The target is a DUF1934 domain-containing protein from Sporolactobacillus.

Target sequence: METHDAEIVFTSRIVSRQQPDANQITKSVLRGRIAEGAGSLYLIFSATVPEAGLVDYTIKLSGDGREALIRRKGAVPLRQPLFVGEPMRGTFEAPFGKLETEATALKINSSWDRETRSGTAGLVYEMMLQGEYVGRFRLDFRFTGMK

Starting binder: GKISAKKEPDVFIINFDDEKEIEKKVKKVVKKAGVKSKEAKKVIKRLLKKIKKAKKKGAEFVFIVYEKFIDEKGKEKVNISAHGVNLFQPNFTN

Computed backbone of the complex, before any changes:
């Protein structure tokens, strides 16, 4: 698996069904890695989750744009498979218990150009948490390899 | 002996997109948890303060969690807490 240190510009948007113009938008500049293997692209980075601590993300995106896996390890583990058009069960592990998630992807895309050492990734999915709809998530990544 | 950890705790989700409903939902949860009316106002105020703090820190959601248990004297008690959560949005410590 070939890996590249990268700067990752991450934009996250959560849109509620009830108040679609009242959404949460976050933009972050991250240092992490981009990896390629077996027809998939991997985004690898670390973060601090408020009141929970350090976590490590791995986001796997299939080259055919049909599947992804969001995996977070550390303080507050999360495992969320995504498949375009299909509800996929996942888990969220908090200190107070394990919670069931369910996400249905609307769009999954990624690209990586080895010559320019740059790329993008996008995920759009609708999210259920313990049977309650919590919003539509739009995750956008732009990444540039570092020397 | 302690009761098995297989049972999921009772969890309620506070969504910041519906801010005018937050206090109403907190009151409902406190009532469902069985907190006595004498203590309810204090508990509601504490939970609302924690929810406000979690929002300021960038939490995507807040979970209110409660658990009923029997103390060492055989008296029924309730633990109730609020936890800010980020499911997918990374936040960095600079």
């Amino acid at each position: 698996m070939e890996t590249h240190d990268a700067e990752i510009v991450f934009t996250s948007r959560i849109v509620s069904r009830q108040q679609p113009d009242a959404n949460q938008i976050t933009k972050s500049v991250l240092r992490g890695r981009i990896a390629e293997g077996a027809g998939s692209l991997y985004l690898i980075f670390s973060a601090t989750v408020p009141e929970a601590g350090l976590v490590d993300y791995t986001i796997k995106l299939s080259g055919d744009g049909r599947e992804a896996l969001i995996r977070r390890k550390g303080a507050v583990p999360l495992r969320q498979p995504l498949f375009v058009g299909e509800p996929m069960r996942g888990t969220f592990e908090a200190p107070f218990g394990k919670l069931e998630t369910e996400a249905t992807a609307l769009k999954i895309n990624s690209s990586w150009d080895r010559e320019t050492r740059s790329g993008t990734a996008g995920l759009v999915y609708e999210m259920m948490l313990q049977g309650e709809y919590v919003g539509r998530f739009r995750l956008d990544f732009r990444f540039t390899g570092m020397k | 002996g302690k009761i098995s950890a297989k049972k999921e705790p009772d969890v309620f989700i506070i969504n910041f997109d519906d801010e005018k409903e937050i206090e109403k939902k907190v009151k409902k949860v406190v009532k469902k948890a069985g907190v006595k009316s004498k203590e309810a106002k204090k508990v509601i105020k504490r939970l609302l303060k924690k929810i406000k703090k979690a929002k300021k820190k960038g939490a995507e959601f807040v979970f209110i969690v409660y658990e009923k248990f029997i103390d060492e004297k055989g008296k029924e008690k309730v633990n109730i807490s609020a936890h800010g959560v980020n499911l997918f949005q990374p936040n960095f410590t600079n």

All structures here, and all gains or losses in binding, are computed rather than measured.

In trial 1, the binder bearing I13->H + P90->W is predicted to perform like the starting design. H13 keeps isoleucine's contact with target E132 but loses L129. In the binder's C-terminal loop, W90 trades target F45 and A47 for a largely hydrophobic pocket that includes I59, I70 and L139, and hydrogen-bonds to Y125. The pose shifts and contacts elsewhere come and go, so gains and losses may cancel. The starting binder remains the working design.

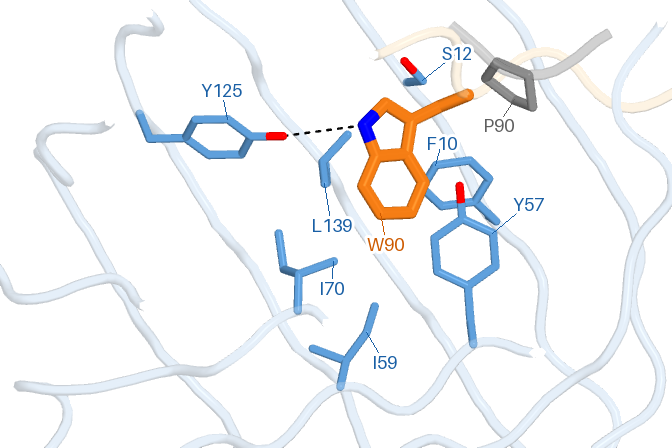
P90->W (old side chain gray, new orange) with target F10, I59, I70 and Y125 (blue), the old binder overlaid on the new pose. Here and below, any dashes link polar atoms that lie close in one sampled model; the text counts only contacts that most of the models share.

Trial 2 is P9->Q + F88->W, for which we'd expect stronger binding than the working design's. Binder Q9 hydrogen-bonds to the backbone of target F96, where proline only packed. Binder F88 lay against target I70, L78, Y125, M127 and F137; W88 keeps I70 and F137, reaches F10, Y57, I59 and L139, and hydrogen-bonds to Y125. An indole plausibly suits this pocket by offering both a broad surface and an NH donor, though its share of the gain isn't isolated. Binder L87 also gains a backbone hydrogen bond to target Y57. Both mutations are kept.

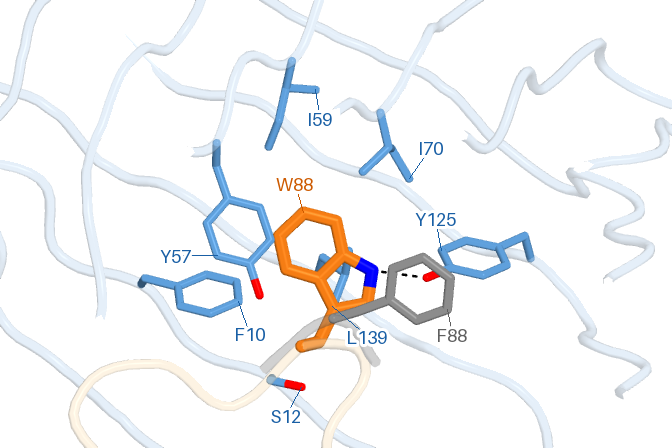
F88->W among target F10, Y57, I59, I70, Y125 and L139.

Trial 3, I13->Q + F61->V, sends predicted affinity down. Both original strand residues rest on target L129 and V134, with binder F61 also reaching target F137. The variant can't be placed reliably, so I can only infer that more polarity and less bulk cover this hydrophobic patch poorly. Neither mutation stays.

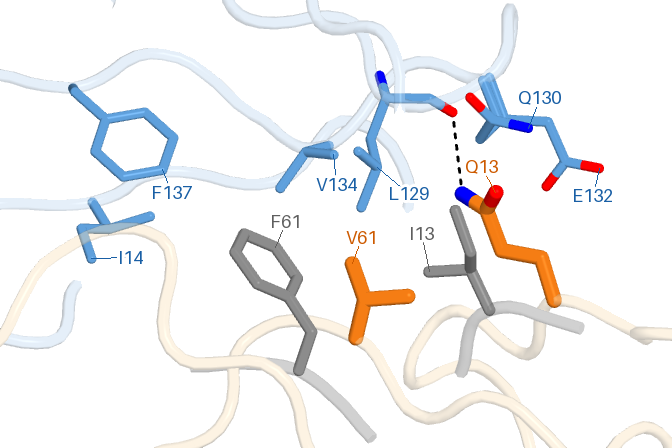
I13->Q + F61->V with target L129, E132, V134 and F137.

Carrying D17->N + F92->D in trial 4, the binder is about unchanged in predicted binding. N17 still touches target S16, but its hydrogen bond moves to the I14 backbone. Binder F92 had no consistent partner in the working design, while D92 meets target S28 and hydrogen-bonds to the V29 backbone. Binder L87 loses target M127, possibly offsetting those additions. The pair is set aside.

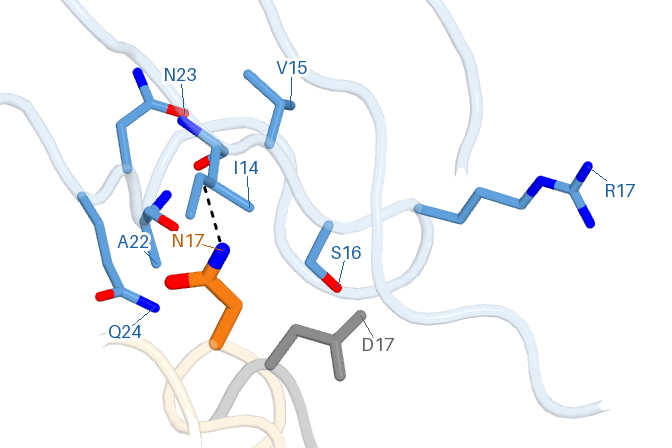
D17->N near target I14, S16 and Q24.

In trial 5, the binder with F61->Y + Q89->Y is predicted to underperform the working design. The first mutation adds a hydroxyl to a ring lying against target L129, V134 and F137; the second enlarges a residue touching target T26. Burying the hydroxyl or crowding the loop could be costly, but there is no trustworthy pose to check. Both are dropped.

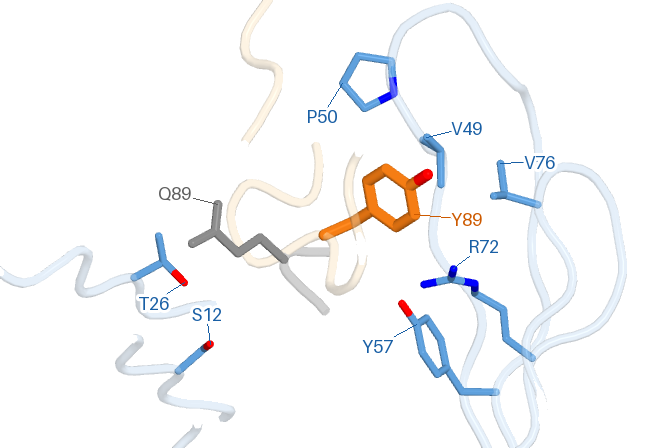
Q89->Y with target S12, T26, V49 and Y57.

For trial 6, K25->R + F61->S, we'd expect far weaker binding. Binder K25, on the first helix, forms a salt bridge with target E132, which arginine could in principle preserve. Serine removes the ring covering target L129, V134 and F137, making it my likelier suspect, although the new contacts are uncertain. The working design stands.

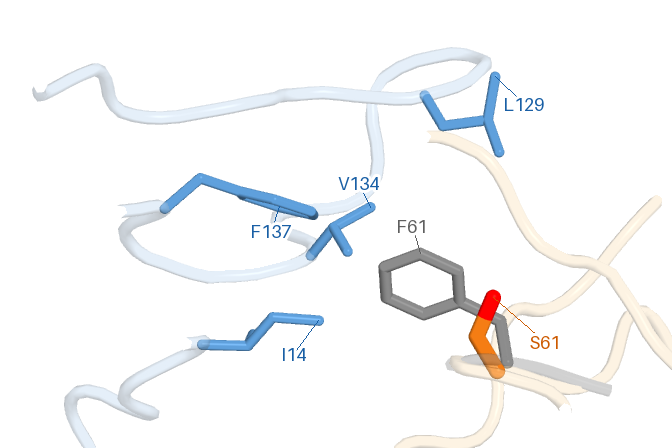
F61->S beside target I14, L129, V134 and F137.

Trial 7, I13->S + N86->L, lowers predicted affinity. Binder I13 touches target L129, E132 and V134, and binder N86 makes a backbone hydrogen bond to target R72. Leucine could retain a backbone bond, whereas serine offers little nonpolar surface, but without a dependable pose the cause stays open. Neither is adopted.

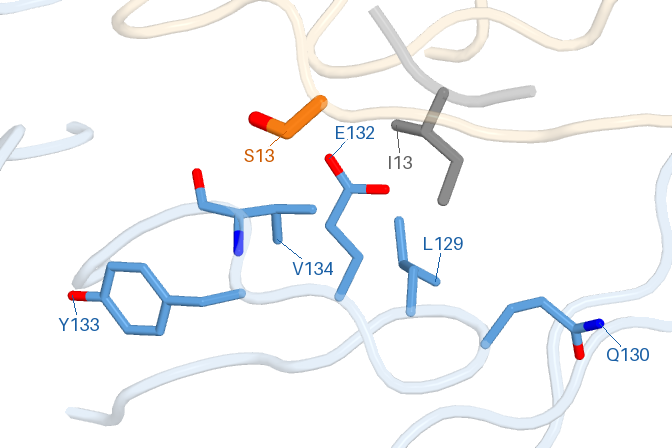
I13->S with target L129, E132 and V134, the variant overlaid on the earlier design's pose.

Carrying N15->L + P90->A in trial 8, the binder improves in predicted binding. L15 gives up asparagine's hydrogen bond to the target Y133 backbone but stays on V134, a natural partner for a nonpolar side chain. A90 touches target V49 where proline touched A47, and may let the loop relax. The contacts alone don't explain the gain. Both mutations join the working design.

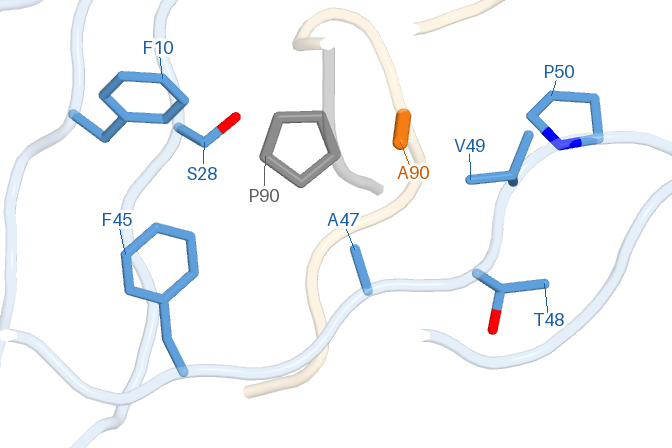
P90->A near target A47, T48, V49 and P50.

In trial 9, the binder bearing F16->R + L87->V is predicted to fall far short of the working design. R16 hydrogen-bonds to target Q24, which phenylalanine only grazed. V87 keeps target R72 and F92 but loses leucine's packing against M127 and F137 and its backbone bond to Y57. Valine is probably too short here, although binder I13 and D17 also lose contacts. The pair is discarded.

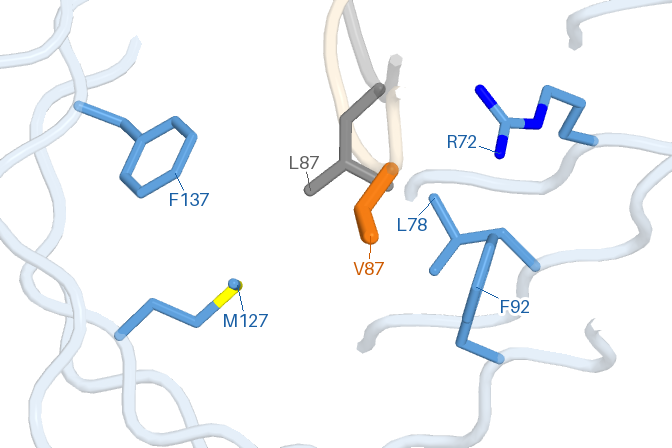
L87->V with target R72, F92, M127 and F137.

For trial 10, F63->V + W88->F, we'd expect weaker binding. Binder F63 spans target F92, F96, L99 and L129, while V63 reaches only F96. Binder F88 stays in the pocket but cannot supply the indole's hydrogen bond to target Y125, and it takes over the backbone bond to target Y57 from binder L87. Either mutation could be responsible, and neither is kept.

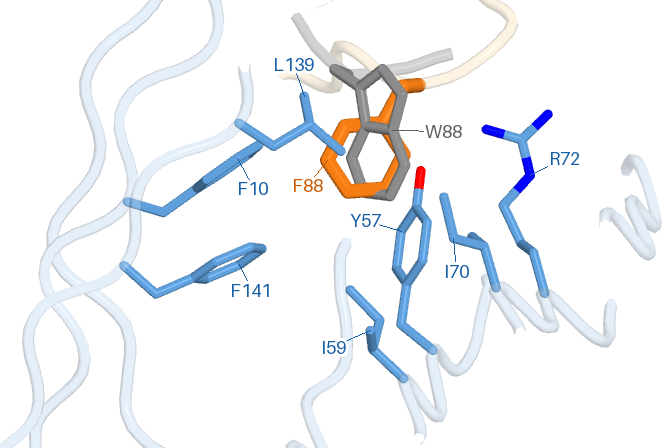
W88->F among target F10, Y57, I59, I70, L139 and F141.

Trial 11, W88->V + Q89->H, brings computed affinity down. V88 retains packing only with target F137 and L139 and loses the Y125 hydrogen bond. H89 hydrogen-bonds to target S12 and S28 in place of glutamine's Q24 and T26. Those bonds apparently can't make up for a mostly vacated pocket, and the working design is retained.

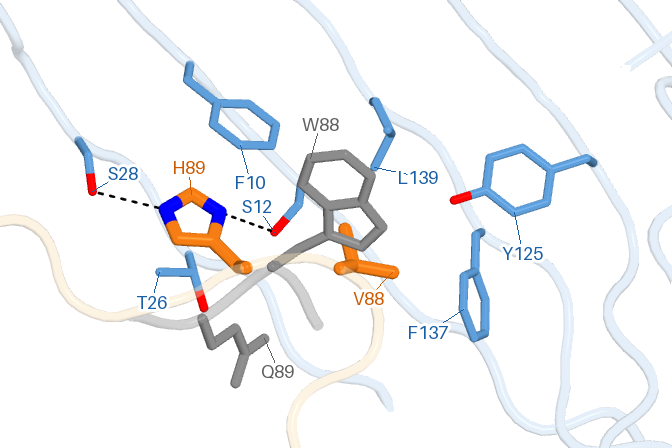
W88->V + Q89->H with target S12, T26, S28, Y125, F137 and L139.

Carrying E60->V + A90->I in trial 12, the binder is greatly impaired in predicted binding. V60 still touches target I14 but lacks the earlier backbone hydrogen bond to Q24. I90 leaves target V49 for F10, L30, F45, A47 and Y57. The pose shifts, and binder D17 and N86 lose their bonds to target S16 and R72, so the extra packing may come at the expense of the wider fit. Both are rejected.

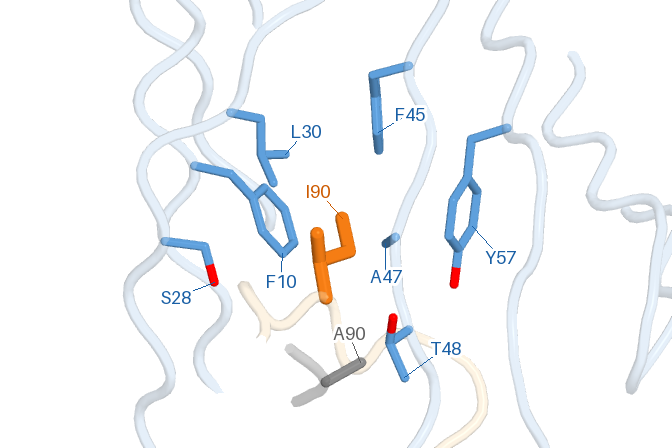
A90->I among target F10, L30, F45, A47 and Y57.

In trial 13, the binder with K25->M + E60->V is predicted to do far worse than the working design. Methionine cannot form lysine's salt bridge to target E132, and valine replaces a glutamate lying by target I14 and Q24. No reliable pose emerges. E60->V now features in two large losses, which is suggestive, but it never appears alone. Neither mutation is taken up.

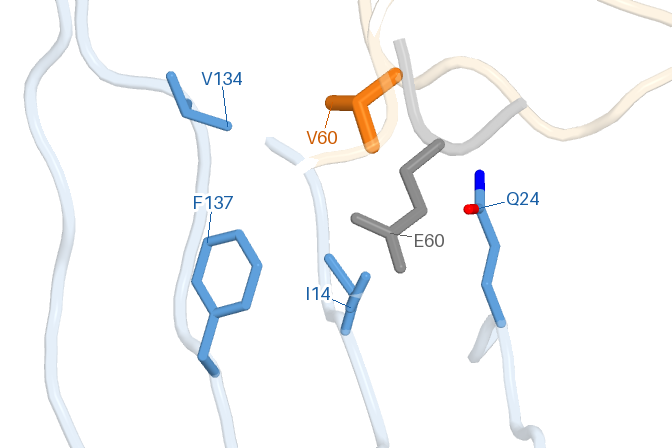
E60->V near target I14, Q24, V134 and F137.

For trial 14, I13->V + F63->L, we'd expect far stronger binding. Binder I13 touched target L129 and E132; V13 sits against E132 and V134 and adds a backbone hydrogen bond to E132. L63 keeps target F96 and L129 while giving up F92 and L99. Slightly smaller hydrophobic residues may let the binder's sheet settle closer, though the credit belongs to the pair. Both are carried forward.

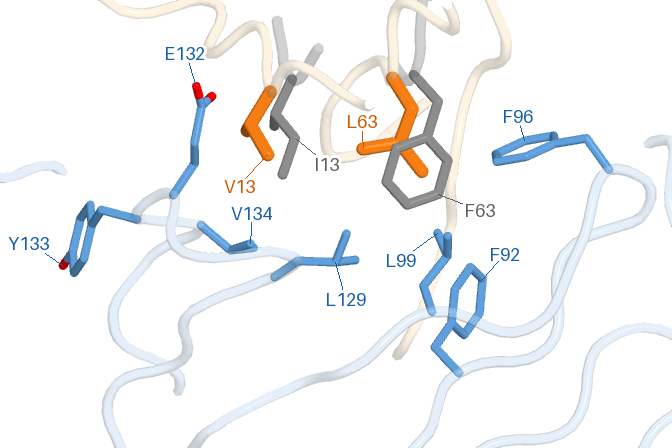
I13->V + F63->L with target F96, L129, E132 and V134.

Trial 15, L87->F + A90->Y, sends predicted affinity sharply down. F87 keeps leucine's packing partners and adds target L78, but loses the backbone hydrogen bond to Y57. Y90 touches only target V49, just as alanine did. The added bulk may strain the loop, though these modest contact changes hardly explain so large a drop. Neither is kept.

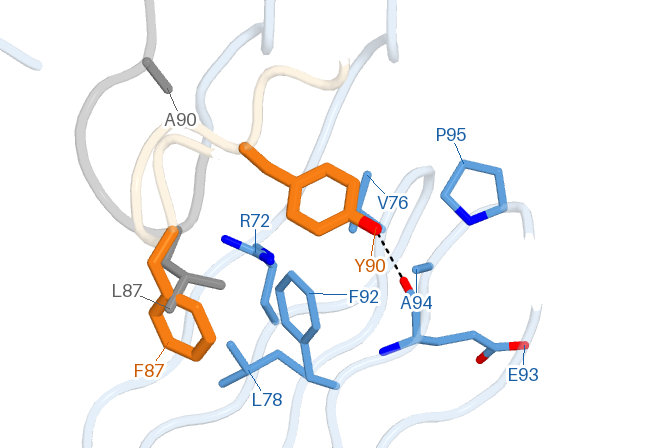
L87->F + A90->Y with target R72, V76, L78 and F92.

The best design overall comes from trial 14 and carries P9->Q + I13->V + N15->L + F63->L + F88->W + P90->A. It is predicted to bind far better than the start, with a confidently modelled interface.

Final binder: GKISAKKEQDVFVILFDDEKEIEKKVKKVVKKAGVKSKEAKKVIKRLLKKIKKAKKKGAEFVLIVYEKFIDEKGKEKVNISAHGVNLWQANFTN

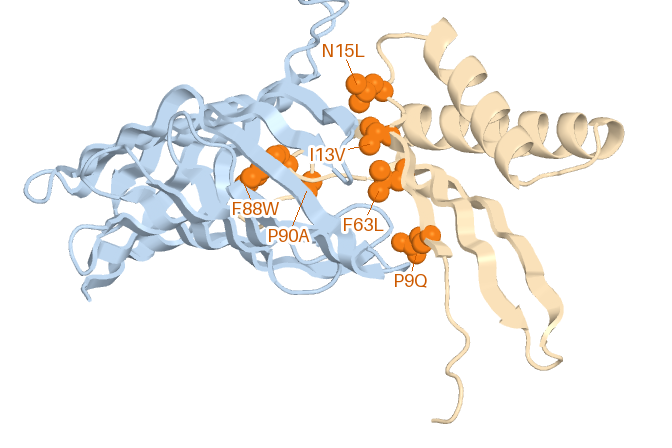
The final complex, with the target pale blue, the binder pale orange and side chains that differ from the start as orange spheres.

The predictions favor a binder anchored by its C-terminal loop, with the caveat that every mutation was tested in a pair. Tryptophan at 88 fills the target pocket around F10, I59, I70 and L139 and bonds to Y125. Leucine at 87 lies on target F92, M127 and F137, with backbone bonds to Y57 and R72; every variant that loses its Y57 bond fares worse. Alanine is favored at 90: larger replacements come with a tie or a large loss.

On the binder's sheet and its adjoining loop, the predictions favor moderately sized hydrophobic residues, V13, L15 and L63, together with phenylalanine at 61, covering target F96, L129 and V134. They also favor keeping binder E60 and the salt bridge from binder K25 to target E132. They argue against shrinking 88, resizing 87, making 61 smaller or more polar, and assuming that more contacts mean a better fit.